The binder covered a largely loop-built surface of a bacterial acyl-CoA thioester hydrolase, where a tryptophan, a phenylalanine and a proline formed a hydrophobic patch with charged residues around it.

Target sequence: MSERTRPGRADFRHFLEIPTRWGDNDAYAHVNNVVYYSFFDTVVSRFLLASGAIDLRTSTVIGVVVETGCRYLAPISFPDLVTAGLRVSRVGNTSIRYEIGIFRNSEEEASAEGHFVHVYVDRETQTRPTPLPQALRDAVSPLLVAP

Starting binder, a 64-residue minibinder: GLPPFDLYAEPDGKIRPVPNRPATEDDARRFAAELRAFEPLIRRPVPDFTVDGIAAAMLALVRR

The two are predicted to dock like this:
């Protein structure tokens, strides 16, 4: 039997509070499962832009998502407060695996956990993987957690 | 079509209405009725979640 523990806030390195919206609730008064992927994208994008590692106008390398997933542990509903916790579990030559915990209100255990695997590619072609720029490696280094 | 408003539950605990489309006073009142039906489902205190307050904010947006 595989036993899975819910991640706690202490397992993450960076946090972003995200407003919930009335329109995110589905017919069962829960945040629709597809919305969680927007939480993941938001915390990753906001972190990278705030760090200066990626600039929408000038960067020649961009991240594209090649794999993502979510495990739903407890429901969230408008008007709950969402906090997205971010960490990095792997930095490869051209790729980074981001891991996200989604926390409801003041709860210490995650209501959802997910991941984004980014491959970094040349901006012009958007298909050719390229080695991570040093600025990007430096920006994500504080988020790296040991296996 | 879009509902006339969306609501954002901001980190500071305030509920902020945002118009999705041009809306009338009747739209605001109908939306307020939906919120009254939802209110008993809320399981935690939200300091600024009052249906009357949100309705007043929506009416103010319509009257601009």
């Amino acid at each position: 039997m595989s036993e899975r523990t819910r991640p706690g806030r202490a397992d993450f390195r960076h946090f972003l509070e995200i407003p919930t919206r009335w329109g995110d609730n589905d017919a069962y008064a829960h945040v629709n499962n597809v919305v969680y992927y927007s939480f993941f994208d938001t915390v990753v994008s906001r972190f990278l832009l705030a760090s200066g590692a990626i600039d929408l106008r000038t960067s020649t390398v961009i991240g594209v998502v090649v794999e993502t997933g979510c495990r739903y542990l407890a429901p969230i509903s408008f008007p709950d407060l969402v906090t997205a916790g971010l960490r990095v579990s792997r930095v490869g030559n051209t790729s980074i695996r981001y891991e996200i915990g989604i926390f409801r209100n003041s709860e210490e255990e995650a209501s959802a956990e997910g991941h984004f695997v980014h491959v970094y590619v040349d901006r012009e072609t958007q298909t050719r993987p390229t080695p991570l720029p040093q600025a990007l490696r430096d920006a994500v280094s504080p988020l790296l957690v040991a296996p | 079509g879009l509902p006339p408003f969306d609501l954002y539950a901001e980190p500071d605990g305030k509920i902020r209405p945002v118009p999705n489309r041009p809306a009338t006073e009747d739209d605001a009142r109908r939306f307020a009725a939906e919120l009254r039906a939802f209110e008993p489902l809320i399981r935690r205190p939200v300091p600024d979640f009052t249906v009357d307050g949100i309705a007043a904010a929506m009416l103010a947006l319509v009257r601009r």

The binder's first strand paired with the backbone of target T20 and W22. Its first helix lay against target W22 and F78, and the following loop reached target P79 and D80. All structures and effects described here came from models, and none was checked by experiment. Each mutant was built on, and compared with, the reference, meaning the best design up to that point.

F38Y outperformed the starting design in silico. This helix residue still packed on target W22 and F78, while its new hydroxyl allowed hydrogen bonds to target N25 and the F78 backbone. Adding polar contacts without giving up the ring probably explained the gain. Nearby, binder R43 took over the salt bridge to target D80 from R44 and gained a hydrogen bond to target S77. This mutant became the reference.

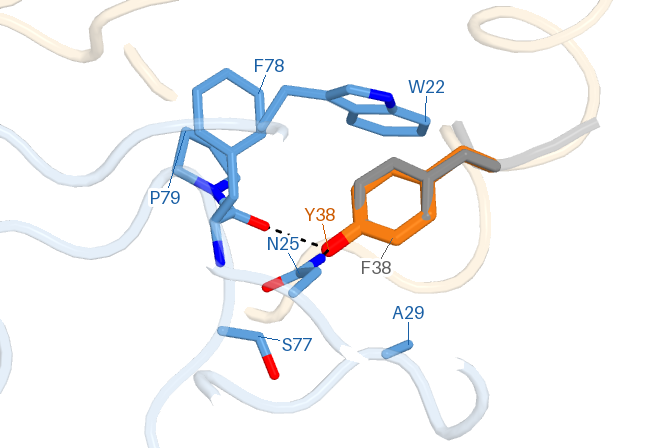
F38Y near target W22, N25 and F78, with the old side chain gray, the new one orange and target residues blue. Only one of the repeated predictions is pictured each time, with dashes for its possible hydrogen bonds; the description keeps to bonds found in a majority of the models.

L41F was predicted to bind about as tightly as the reference. The leucine, in the first helix, had only grazed target A29, and the phenylalanine found no lasting contact. The mutation was not kept.

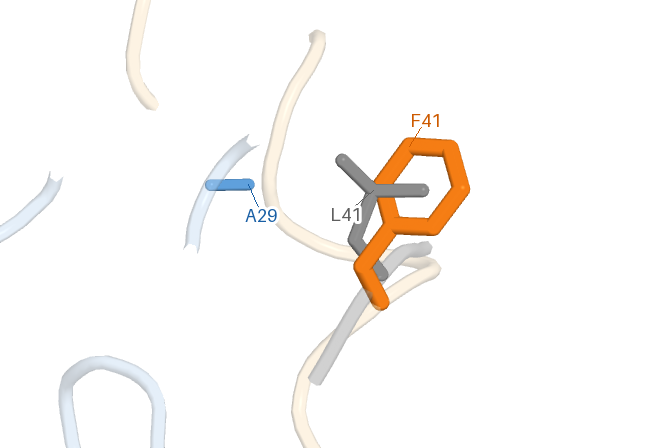
L41F beside target A29.

A9R+E34H+V46M underperformed in silico. On the binder's strand, R9 kept the backbone pairing with target T20 and added a hydrogen bond to the P79 backbone, but lost alanine's packing on F78. In the helix, H34 gave up the glutamate's contact with target W22, while M46 in the loop still touched P79. Binder Y38 also slipped off F78. Poorer coverage of the aromatic patch was a plausible cause, though no single mutation could be blamed.

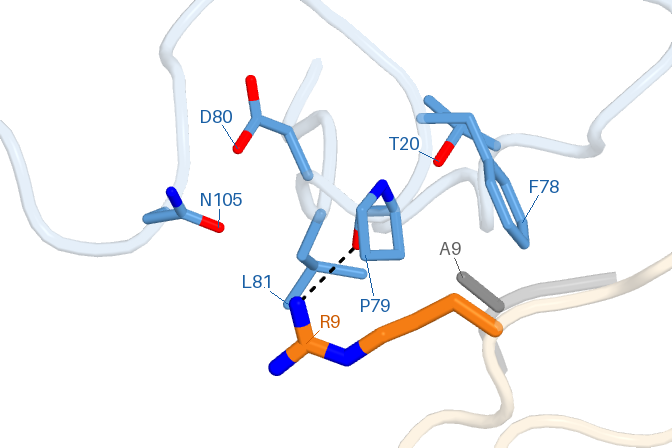
A9R with target T20, F78 and P79.

P19L+L41F+I42V was predicted to bind more tightly and became the reference. Binder position 19, on the second strand, had no steady target contact before or after, nor did F41, and V42 in the loop packed on target P79 as isoleucine had. The contacts did not explain the gain. L41F alone had been neutral, which pointed to the other mutations or to the combination.

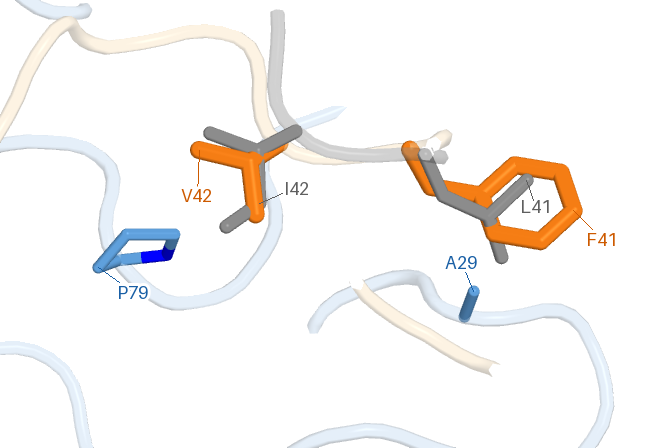
I42V and L41F near target P79 and A29.

L7I performed on a par with the reference in silico and was not adopted. Isoleucine preserved the strand's backbone bonding to target W22 and the packing on W22 and F78, so the site seemed to tolerate either branched hydrophobic shape.

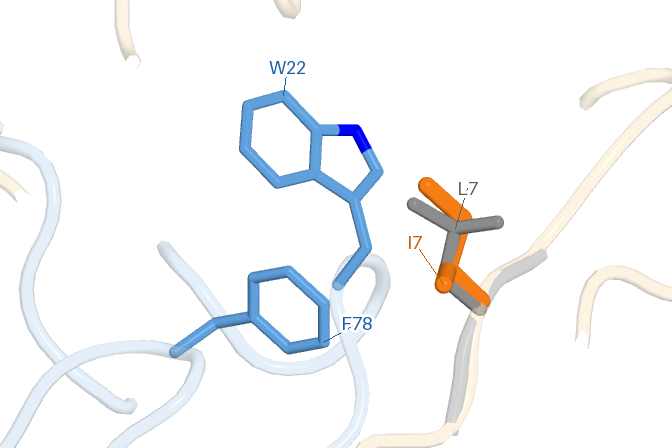
L7I against target W22 and F78.

D6I+P11R+R44S underperformed by a wide margin in silico, and the model could not place the binder reliably. In the reference, D6 had formed a salt bridge with target R21 and hydrogen bonds to the W22 and G23 backbone. P11, just past the first strand, had rested on target E17 and L81. R44 had bonded to the target P79 backbone and lain along P79, D80, L81 and N105. With all of these changed together, their shares of the loss were unclear.

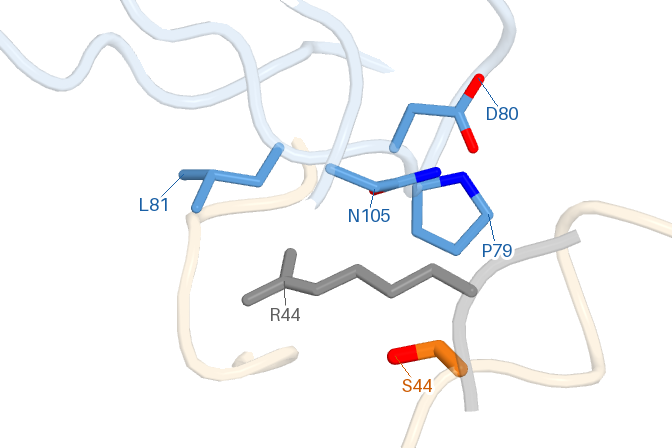
R44S overlaid on the reference pose, with target P79, D80, L81 and N105.

R44L+F49W was predicted to bind more weakly. Leucine, shorter than arginine and lacking its hydrogen-bonding tip, retained none of the contacts around target P79. Binder F49, a loop residue, had only brushed target F78, and the larger tryptophan made no steady contact. The lost arginine seemed the likelier cause, but it was not changed alone.

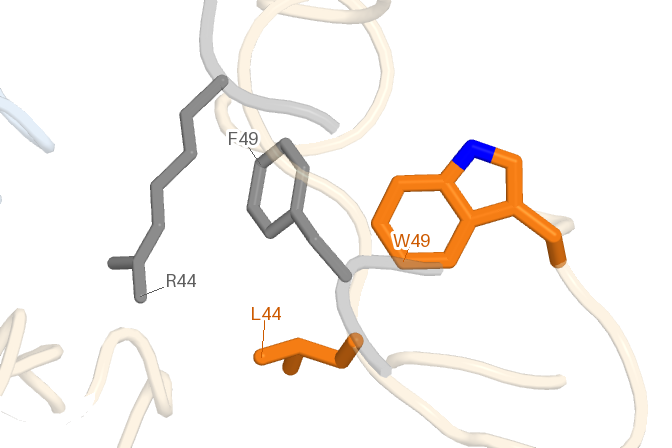
R44L and F49W with the reference binder overlaid on the mutant's pose, and no target residue near enough to draw.

Y8R was predicted to bind far more weakly, leaving no dependable pose. The tyrosine, midway along the pairing strand, had packed on target R21. Arginine removed that aromatic face and probably put one positive charge beside another.

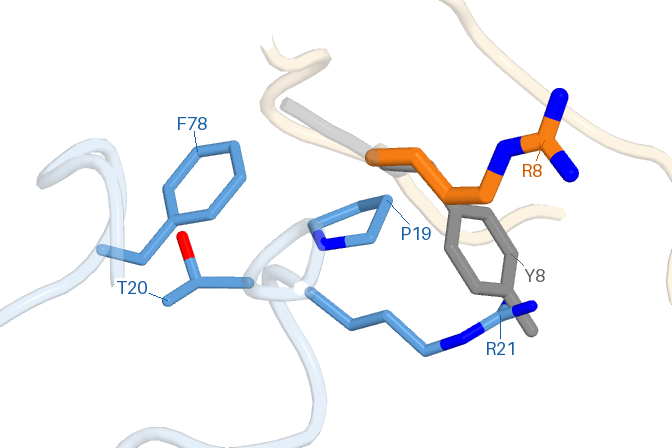
Y8R near target P19, T20 and R21.

For D6A, the prediction was weaker binding. Alanine lost the salt bridge to target R21 and the hydrogen bonds to the W22 and G23 backbone, and new packing of binder Y8 on target P19 did not compensate. This single mutation suggested that the carboxylate helped secure the start of the strand.

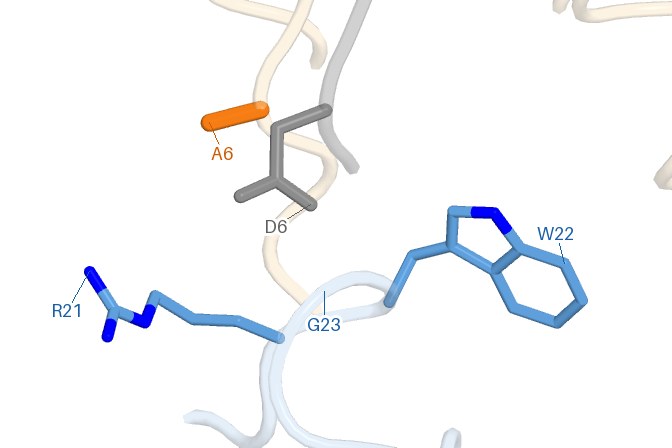
D6A with target R21, W22 and G23.

A9G+P11R+R44L underperformed heavily in silico, and its placement was uncertain. Glycine removed the methyl group that had sat on target F78 and P79, and may have loosened the strand. The other mutations replaced the proline on target E17 and L81 and the arginine along P79. Both had already appeared in weaker mutants, so glycine's own cost remained unknown.

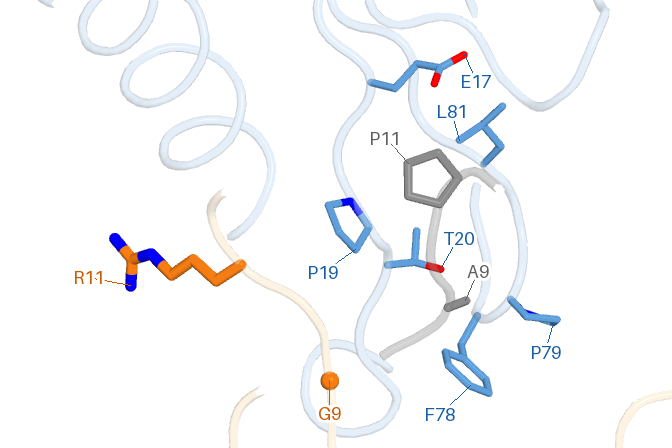
P11R and A9G overlaid on the reference pose, near target E17, F78, P79 and L81.

With L35E+R43H, predicted binding was much weaker, and no trustworthy pose emerged. Binder L35 had packed on target W22 from the helix, a hydrophobic setting likely to disfavor a charge. Binder R43 had bonded to target S77 and formed a salt bridge with D80, despite lying near the positive R104. Histidine, shorter and mostly neutral, was probably a poor substitute. Either change could have driven the loss.

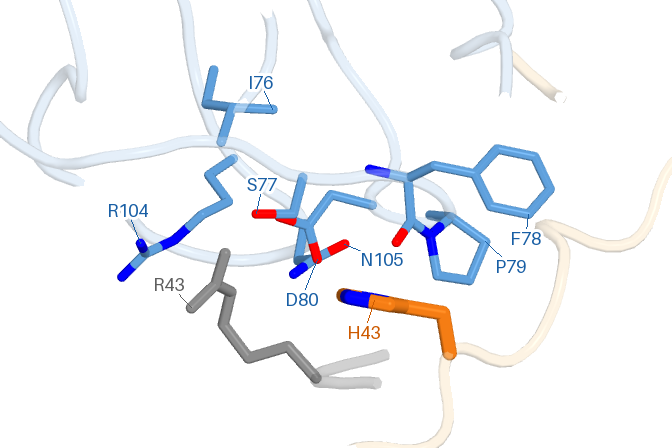
R43H overlaid on the reference pose, with target S77, D80 and R104.

D6Y+F31I also underperformed severely in silico, without a credible pose. Tyrosine could not reproduce aspartate's charge pairing with target R21, and isoleucine removed a helix ring that had packed on target W22. The result agreed with D6A but did not isolate position 31.

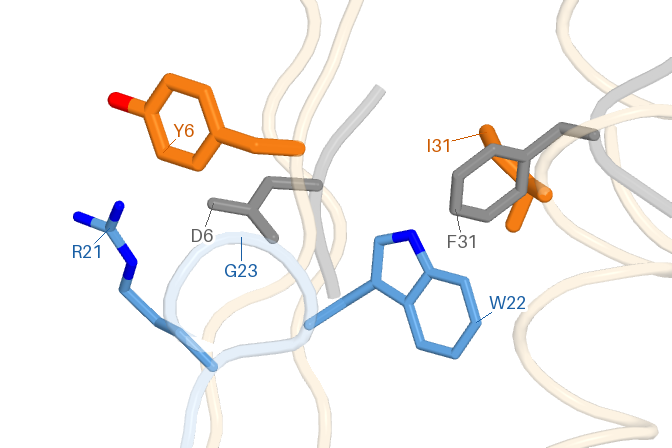
D6Y and F31I overlaid on the reference pose, near target R21, W22 and G23.

Y8F+F31Y was predicted to bind more weakly, although both mutations were conservative. F8 still packed on target R21, and Y31 kept its packing on target W22 while adding a hydrogen bond to it. Binder E34 lost contact with W22, but that had also happened with the neutral L7I, so the contacts offered no clear explanation.

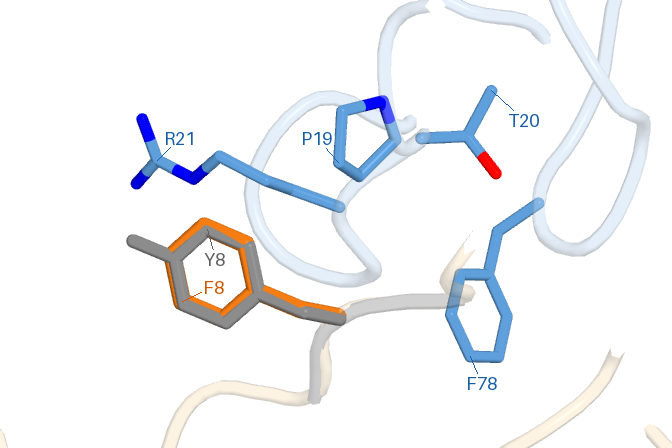
Y8F beside target P19 and R21.

E10W+Y38N+R43K underperformed the reference in silico. On the strand, W10 packed on target P19 as glutamate had. N38 still touched target W22 but lost the packing on A29 and F78 and the hydrogen bonds to N25 and the F78 backbone. K43 kept a positive charge yet made no steady contact, hinting that arginine's reach and forked tip mattered. The salt bridge from binder D6 to target R21 also disappeared.

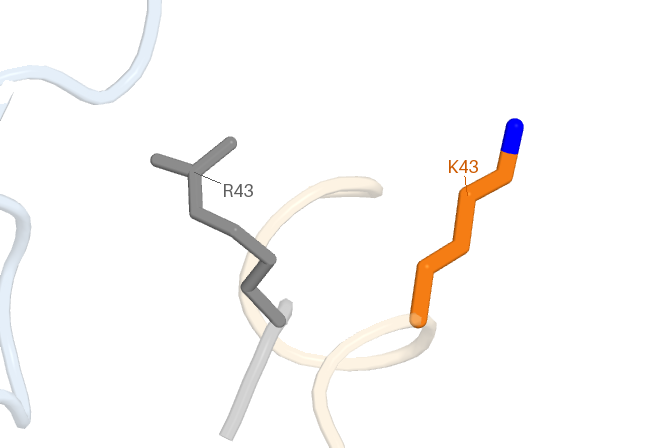
R43K with the reference binder overlaid on the mutant's pose, and no target residue within drawing range.

L7M+D48E outperformed the reference by a large margin in silico and replaced it. M7 retained the backbone pairing with target W22 and the packing on W22 and F78, while loop position 48 had no steady target contact with either acid. Binder D6, Y8 and F49 gained packing on target R21, P19 and P79, respectively, although D6 lost its bond to the W22 backbone. Flexible methionine may have let the strand settle more closely, but its effect was not separated from that of D48E.

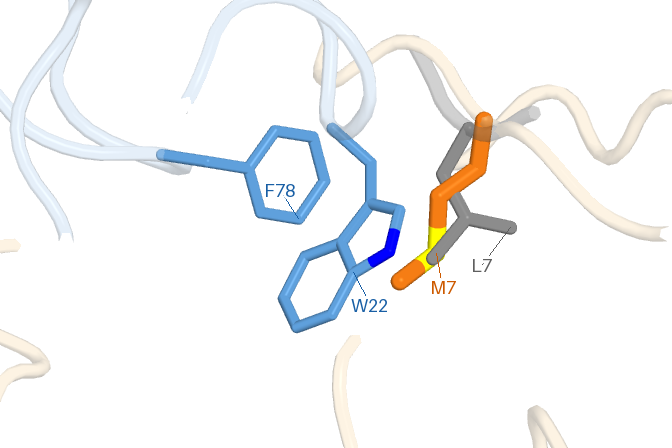
L7M against target W22 and F78.

P11Q+R43N was predicted to bind far more weakly, and the binder's position became unreliable. Glutamine replaced a rigid proline that had packed on target E17, P19 and L81. Asparagine lacked the charge and length with which R43 had reached target D80 and S77. Both changes plausibly contributed.

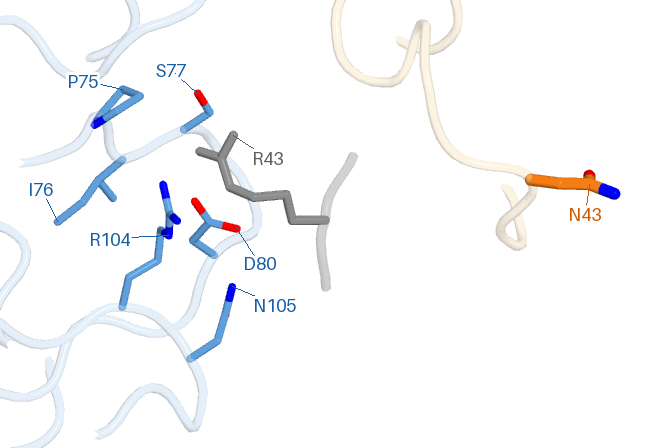
R43N overlaid on the reference pose, with target S77, D80 and R104.

A9L+R44Q underperformed sharply in silico. L9 stayed paired with target T20 but packed on L81 instead of F78 and P79, suggesting that it did not fit alanine's space. Q44 touched only target N105 and lost the bond to the P79 backbone. Binder Y8 and E10 also left target P19, and P11 left E17, consistent with a disturbed strand.

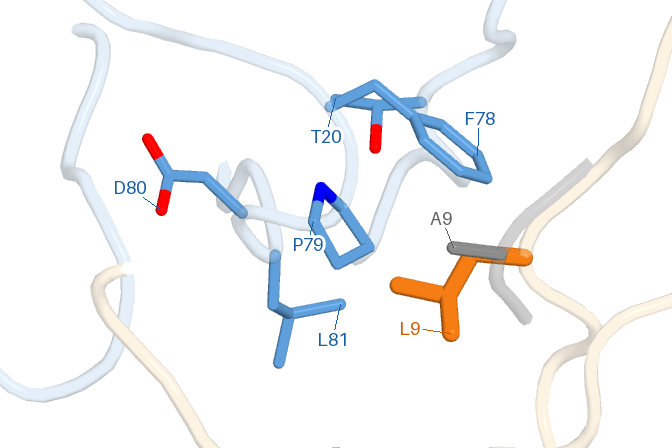
A9L among target T20, F78, P79 and L81.

The best design overall carried L7M+P19L+F38Y+L41F+I42V+D48E. It was predicted to bind far more tightly than the start, with a confidently modelled interface.

Final sequence: GLPPFDMYAEPDGKIRPVLNRPATEDDARRFAAELRAYEPFVRRPVPEFTVDGIAAAMLALVRR

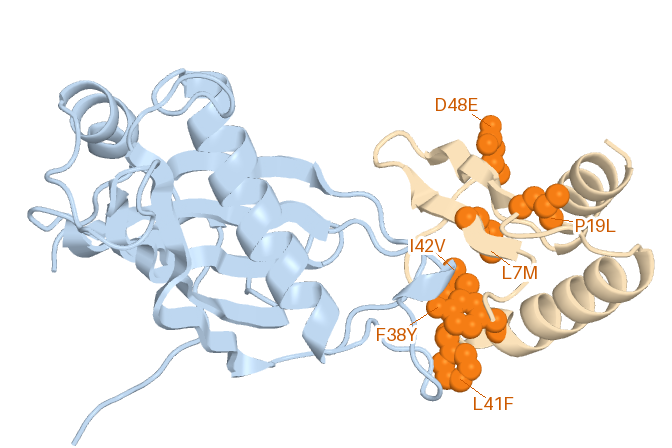
The final complex, with the target pale blue, the binder pale orange and side chains that differ from the start as orange spheres.

The predictions favored a binder strand paired with target T20 and W22, with hydrophobic side chains covering target W22, F78 and P79. On that strand they favored aspartate at 6 and tyrosine at 8 against target R21, and a hydrophobic residue at 7, where methionine featured in the best design. In the helix, Y38 combined aromatic packing with hydrogen bonding, supported by F31 and L35 on target W22. The models also preferred small A9, rigid P11, and arginines at 43 and 44 to engage the target's S77 to D80 loop, although the evidence for these residues, and for F31 and L35, came only from combined mutations. The changes to avoid, as predicted, were a positive charge at 8, loss of the acid at 6 and, less certainly, bulk at 9, charge at 35 or replacement of either loop arginine.